The target is Ribonuclease VapC from an unclassified Candidatus Kentron, possibly a single domain of it. Its binding site spans helices and loops, with hydrophobic side chains beside an acidic stretch.

Target sequence: MMLLDTHIWIRWLSGKSLPRTILSLVETTDPLAISAISCWELVLLSKRNRIKLPLPADEWIERGTMAVGIQCLPLDERILVLAASLSEHHRDPADRMIIATAIAYDAELISFDAIFSDYATSSGLKLIA

Starting minibinder, 81 residues: DRIELIKEIIKKLEELFEKLLKRVNSNAEARLFLIIVFKQFLKRIIRLLGRELGISEEEQEELAEEVDEKYDERIEEIKRD

Folding the sequences together gives this model.
Amino acid sequence: MMLLDTHIWIRWLSGKSLPRTILSLVETTDPLAISAISCWELVLLSKRNRIKLPLPADEWIERGTMAVGIQCLPLDERILVLAASLSEHHRDPADRMIIATAIAYDAELISFDAIFSDYATSSGLKLIA
Amino acid sequence: DRIELIKEIIKKLEELFEKLLKRVNSNAEARLFLIIVFKQFLKRIIRLLGRELGISEEEQEELAEEVDEKYDERIEEIKRD
């Protein structure tokens, strides 16, 4: 299973450029997923004018998950406890929940953010950069 | 024959998508997003069906490139709008 961080997911489905290796992985890997927290991040990015959505957020999310055939992995008590317990390399709650989701599902996280590599050494996060 | 089956499934999916797309009015940004999502869906379906039916990775890539060629031209056309 591969897990996309929020920005990879949005760039991919907005038709923005991705490195060829990352694009190949998202087009060919099954199962492919996002964390439910990425849906929350999408809404916040839109509300803060950091992205512009061409559809209402709930419709964009439906198209960006079920309609493209990727999973939206839920947050549960185990993931929330794990996210809160991670080492203090990175403090963003949403990113910590994405990391915790990847660890809980034994998924490979696809992300450009180099800060996540600290969790590869400290917490066993499988990272594709 | 197996490739023909995949192409037939893609054609039916394209027919359904065109009906959906006609229901979206002339909002170019929404149409662009829906076409991008559908392109990616087709490319992922080609890989899923290709593995299930046992066609080679090269054959899967050829089908995916045909999808790219068709829908990338359409995407660029909308962006010039």
């Amino acid at each position: 299973m591969m897990l996309l961080d929020t920005h990879i997911w949005i760039r991919w489905l907005s038709g923005k450029s991705l490195p060829r290796t990352i694009l190949s992985l998202v087009e060919t890997t099954d199962p492919l997923a996002i964390s439910a927290i990425s849906c929350w991040e999408l809404v916040l990015l839109s509300k803060r004018n950091r992205i512009k959505l061409p559809l209402p957020a709930d419709e964009w999310i439906e198209r960006g998950t079920m309609a493209v055939g990727i999973q939206c992995l839920p947050l549960d008590e185990r993931i929330l406890v794990l996210a809160a317990s991670l080492s203090e390399h990175h403090r963003d709650p949403a990113d910590r929940m994405i990391i915790a989701t990847a660890i809980a599902y034994d998924a490979e996280l696809i992300s450009f953010d180099a800060i996540f590599s600290d969790y590869a050494t400290s917490s066993g996060l499988k990272l594709i950069a | 024959d197996r490739i023909e089956l995949i192409k037939e499934i893609i054609k039916k999916l394209e027919e359904l998508f065109e009906k959906l797309l006609k229901r979206v009015n002339s909002n170019a940004e929404a149409r662009l997003f829906l076409i991008i999502v559908f392109k990616q869906f087709l490319k992922r379906i080609i890989r899923l069906l290709g593995r299930e039916l046992g066609i080679s990775e090269e054959e899967q890539e050829e089908l995916a490139e045909e999808v790219d060629e068709k829908y990338d031209e359409r995407i660029e056309e909308i962006k010039r709008d």

The binder's second helix runs from target L13, L55, W60 and R63, past W12, to E27, T28 and D30. All structures and binding outcomes here are computed predictions, not measurements. Each candidate makes substitutions in the working design, the best binder so far.

Problem: Binder F33 rests against target L13, P54, L55, W60 and R63, and binder R47 against target T28. Does changing F to V at position 33 and R to K at position 47 do anything to binding?

Solution: Yes, it greatly weakens predicted binding, and both are dropped. No reliable complex emerges. Valine probably cannot fill the ring's space, though the two effects are not separated.

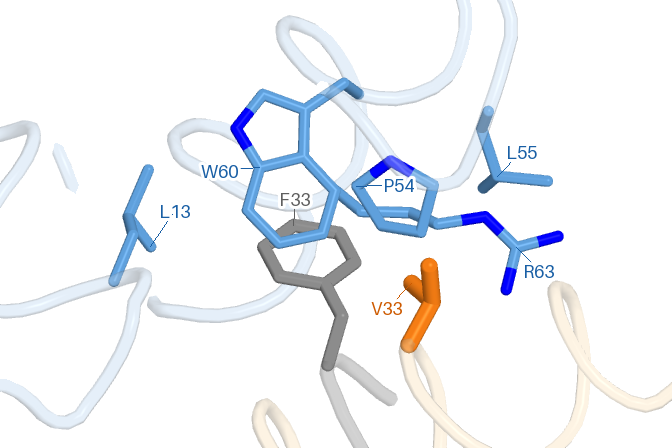
F to V at position 33, with the old side chain gray, the new one orange, and target L13, P54, L55, W60 and R63 blue. Throughout, dashed lines are the polar contacts of just the one model drawn; the description keeps to bonds found in a majority of the models.

Problem: Binder F38, in helix 2, has no lasting target contact. What happens to affinity with F to I at position 38?

Solution: Predicted affinity falls sharply, so F38 stays. The binder's placement becomes uncertain. Target contacts do not explain this; the ring may support the binder's own fold.

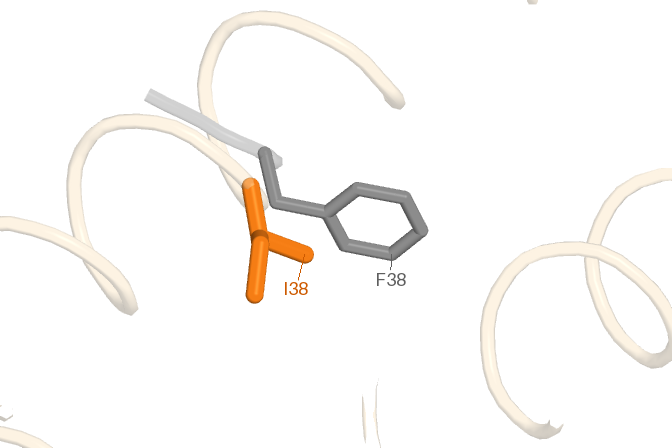
F to I at position 38, with no target residue close enough to draw.

Problem: In helix 2, binder E29 grazes target P54, and binder L34 lies against target R63. What do E to N at position 29 and L to F at position 34 do to the strength of the complex?

Solution: They weaken it in the model, and neither is kept. Binder N29 still grazes P54, and F34 adds target L55, but binder I36 and V37 lose target L13 and A67, respectively. The bulkier ring may shift the helix.

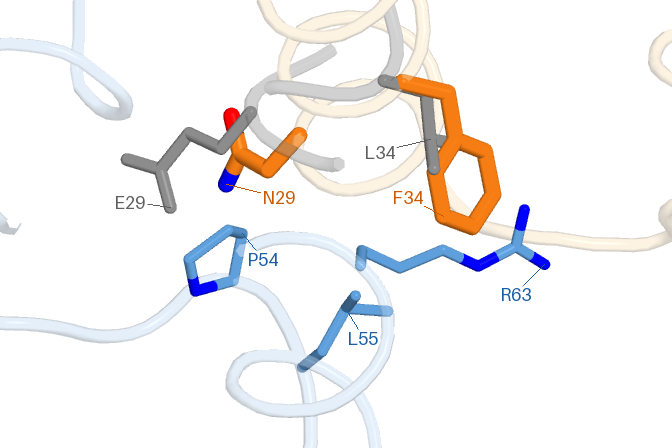
L to F at position 34 and E to N at position 29, with target P54, L55 and R63.

Problem: Binder F33 sits in the patch around target W60, and binder R51 hydrogen-bonds to the backbone of target T28. Do F to L at position 33 and R to Y at position 51 make the binder less effective?

Solution: Yes, it is predicted to be far less effective, and both are discarded. No convincing bound arrangement is found. Both aliphatic replacements of F33 fare badly, suggesting the patch prefers a ring, but neither is tested alone.

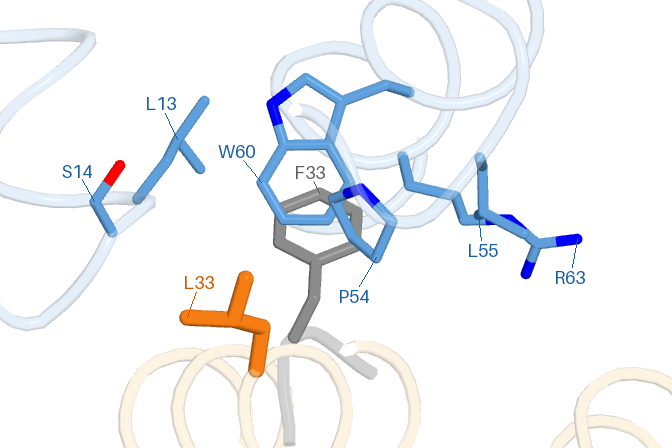
F to L at position 33, with target L13, S14, P54, L55, W60 and R63.

Problem: Binder R23, in helix 1, makes no regular target contact. Is a candidate with R to K at position 23 likely to gain or lose affinity?

Solution: It is predicted to gain, and K23 enters the working design. The lysine also lacks steady contact, so the effect seems indirect. Among other shifts, binder K39 forms a salt bridge with target E27, binder E29 replaces F33 against target P54, and binder V37 trades target A67 for V68.

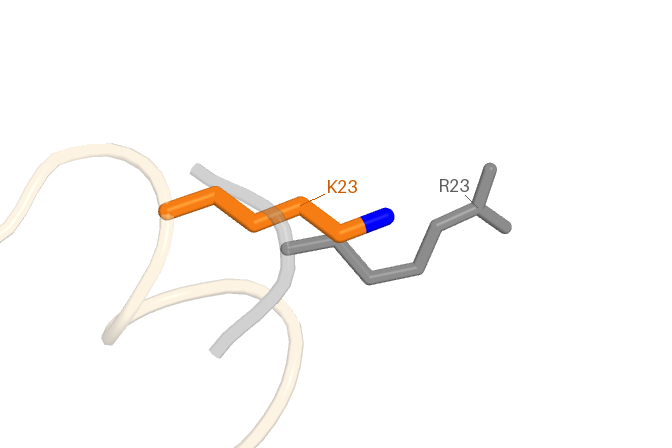
R to K at position 23, with no target residue in drawing range.

Problem: Binder E18, also in helix 1, has no stable target partner. Does E to H at position 18 affect binding at all?

Solution: Not really; it is predicted to be neutral and is not kept. Histidine likewise stays off the target, which probably explains the tolerance.

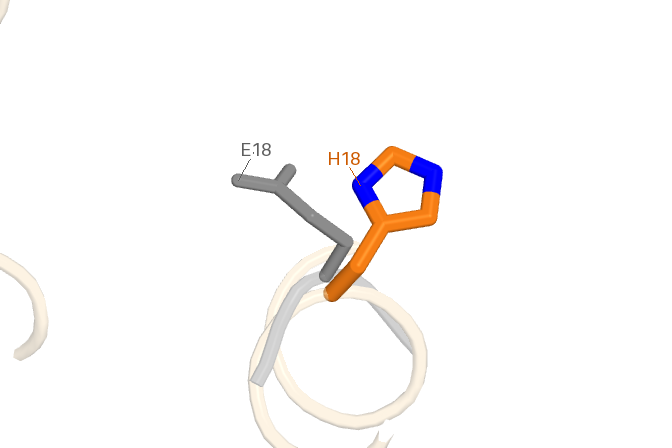
E to H at position 18, with no target residue nearby.

Problem: Binder loop residue N27 hydrogen-bonds to the backbone of target P54. Binder Q40 touches target W12, E27 and V68 and bonds to that glutamate's backbone. What happens to affinity with N to P at position 27 and Q to N at position 40?

Solution: Computed affinity falls, and the pair is dropped. Binder P27 loses hold of the target, and N40 retains only W12. Either missing hydrogen bond could matter.

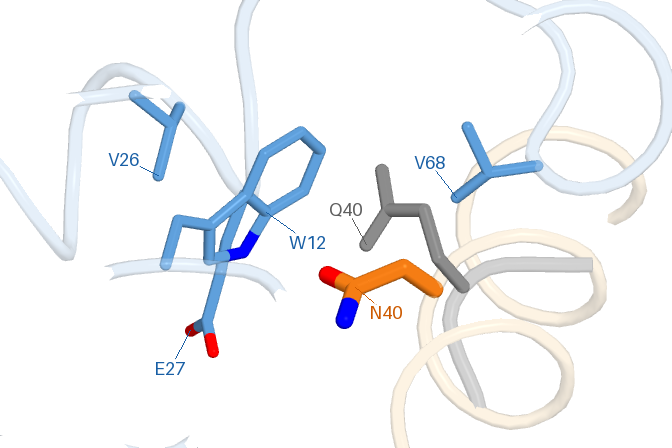
Q to N at position 40, with target W12, V26, E27 and V68.

Problem: Binder L34 touches target R63, and binder I36 touches target L13. What do L to E at position 34 and I to D at position 36 do to the complex?

Solution: They greatly weaken the modelled complex, and neither survives. Binder E34 gains a salt bridge with R63, while D36 only skims target L13, S14 and G15. Placing a charge beside leucine may cost more than the bridge returns.

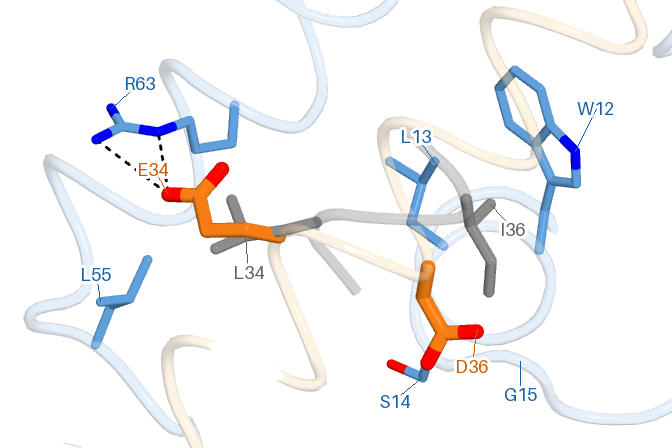
I to D at position 36 and L to E at position 34, with target W12, L13, S14, G15, L55 and R63.

Problem: Binder E4, in helix 1, lies outside the interface. Does E to A at position 4 render the binder less effective?

Solution: No, it is predicted to be about equally effective, and E4 stays. Alanine makes no steady contact either, so presumably little is at stake.

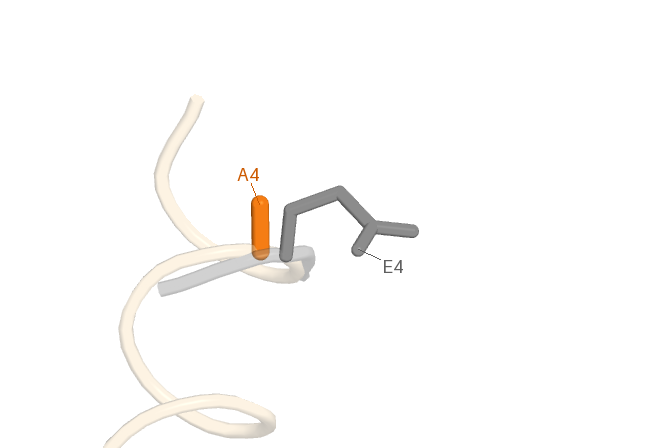
E to A at position 4, with no target residue near enough to show.

Problem: Binder Q40 contacts target W12, E27 and V68. Is Q to N at position 40, on its own, likely to gain or lose affinity?

Solution: Likely neither; predicted affinity holds, and Q40 remains. The shorter amide loses E27 but keeps W12 and V68. This points to the proline at position 27, alone or in combination, as the earlier liability.

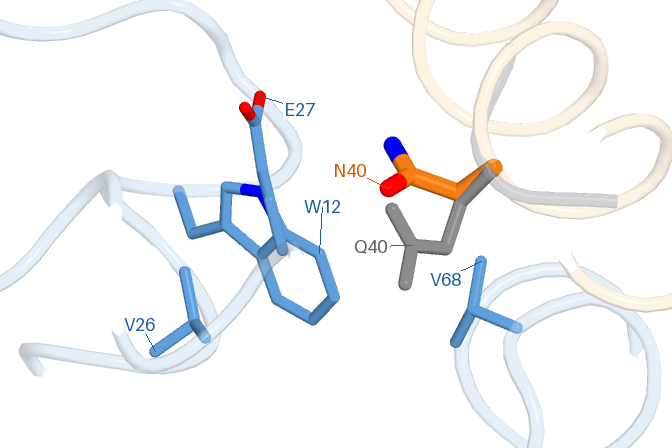
Q to N at position 40, beside target W12, V26, E27 and V68.

Problem: Binder Q60, in helix 3, has no persistent target contact. Does Q to R at position 60 do anything to binding?

Solution: Not really; the prediction is neutral, and the working design stands. Binder R47 picks up target D30, but the new arginine finds no partner, which may explain the indifference.

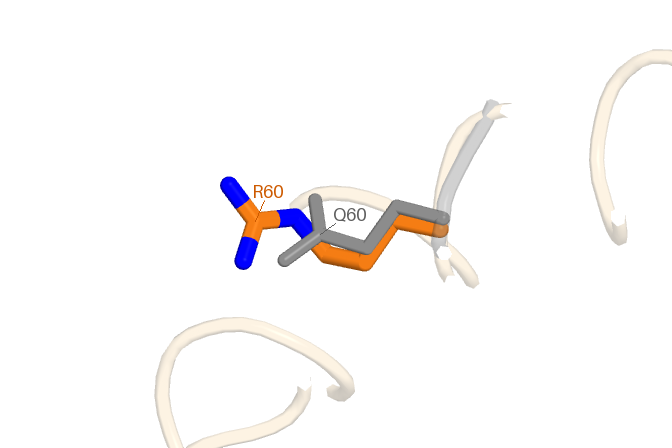
Q to R at position 60, with no target residue close by.

Problem: In the working design, binder R44 lies against target V68 and G69. What happens to affinity when R to W at position 44 is introduced?

Solution: Predicted affinity falls steeply, so R44 stays. Tryptophan keeps only G69. A rigid, uncharged ring probably suits this spot near acidic target D30 less well than flexible, positive arginine.

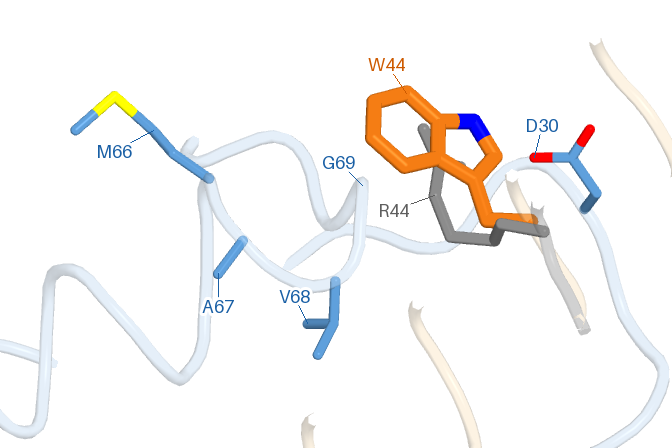
R to W at position 44, with target D30, M66, A67, V68 and G69.

Problem: Binder K39, in helix 2, forms a salt bridge with target E27. What does K to N at position 39 do to the strength of the complex?

Solution: It is predicted to weaken it severely and is discarded. No dependable bound structure results. Short, neutral asparagine cannot replace the charge pairing, a plausible cause.

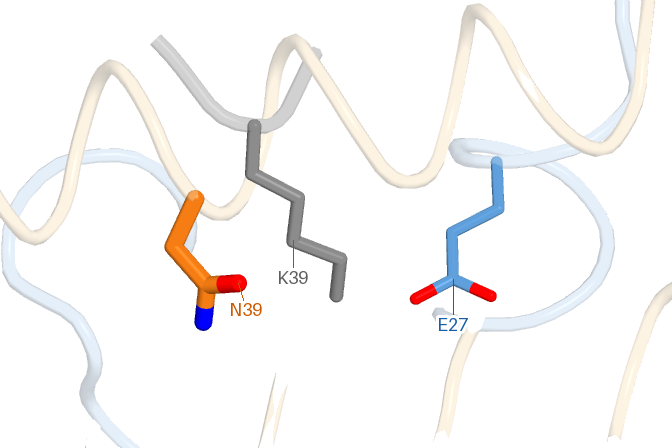
K to N at position 39, with target E27.

Problem: Binder D1, at the chain's start, has no steady partner, and binder F41 brushes target A67. Do D to S at position 1 and F to N at position 41 make the binder less effective?

Solution: Yes, less effective by prediction, and both are dropped. S1 stays free, while binder N41 bonds to the A67 backbone and touches target V68. Partly burying a polar amide may outweigh that bond.

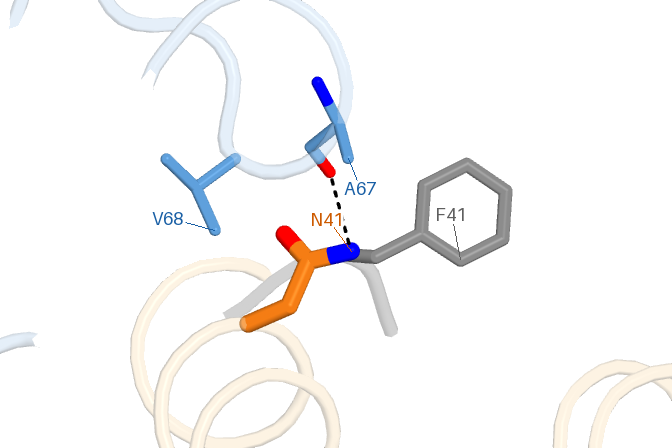
F to N at position 41, with target A67 and V68.

Problem: Binder N27 bonds to the backbone of target P54, and binder Q40 meets target W12, E27 and V68. Is a candidate with N to V at position 27 and Q to H at position 40 likely to gain or lose affinity?

Solution: It is expected to lose affinity and is set aside. Histidine keeps W12 and V68, as the tolerated asparagine does, so suspicion falls on valine, which loses the P54 bond.

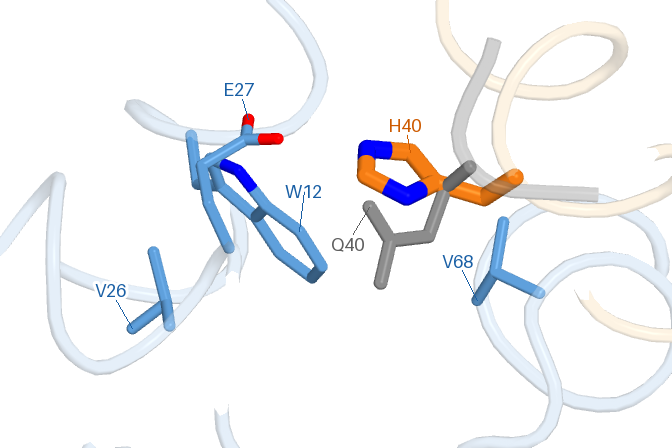
Q to H at position 40, with target W12, V26, E27 and V68.

Problem: Binder F41 grazes target A67, and binder R47 currently has no lasting contact. Does changing F to A at position 41 and R to Y at position 47 do anything to binding?

Solution: Yes, it strengthens predicted binding, and both are kept. Binder A41 nestles against target V68, and binder Y47 against target E27 and T28. Alanine may allow a closer fit while tyrosine adds packing surface, but neither can be credited alone.

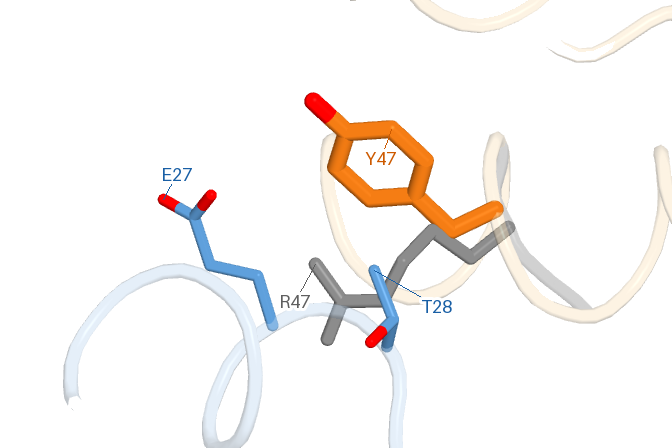
R to Y at position 47, with the old binder laid onto the new pose beside target E27 and T28.

The best design carries R to K at position 23, F to A at position 41 and R to Y at position 47, and is predicted to bind better than the start.

Final sequence: DRIELIKEIIKKLEELFEKLLKKVNSNAEARLFLIIVFKQALKRIIYLLGRELGISEEEQEELAEEVDEKYDERIEEIKRD

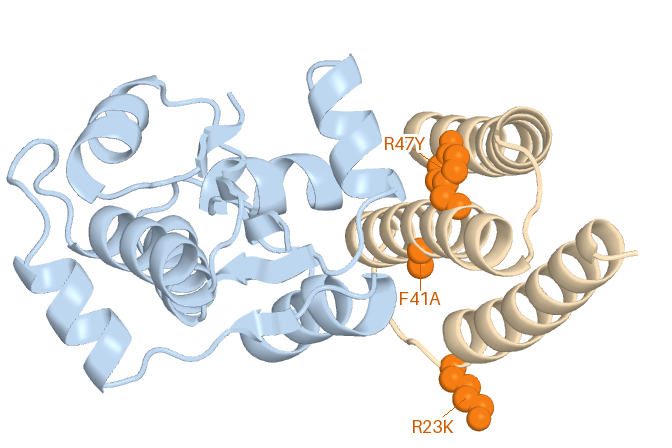
The whole final complex, target pale blue and binder pale orange, with side chains that differ from the start as orange spheres.

The predictions favor a binder helix that is hydrophobic at one end and rich in positive charge toward the other. Aromatic binder F33 covers the patch around target L13, L55 and W60, flanked by nonpolar binder L34, I36 and V37. Binder position 40 accepts glutamine or asparagine against target W12. Binder K43 and R44 pair with target E27 and D30, and binder R51 bonds to the backbone of target T28. Small A41 and aromatic Y47 are favored together in the binder.

The predictions also favor keeping binder K23, F38, K39 and probably N27, although none makes a steady target contact in the final model. They disfavor tryptophan at position 44 and, on the less certain evidence of paired substitutions, aliphatic residues at 33, a bulky ring at 34, an acid at 36 and a polar amide at 41.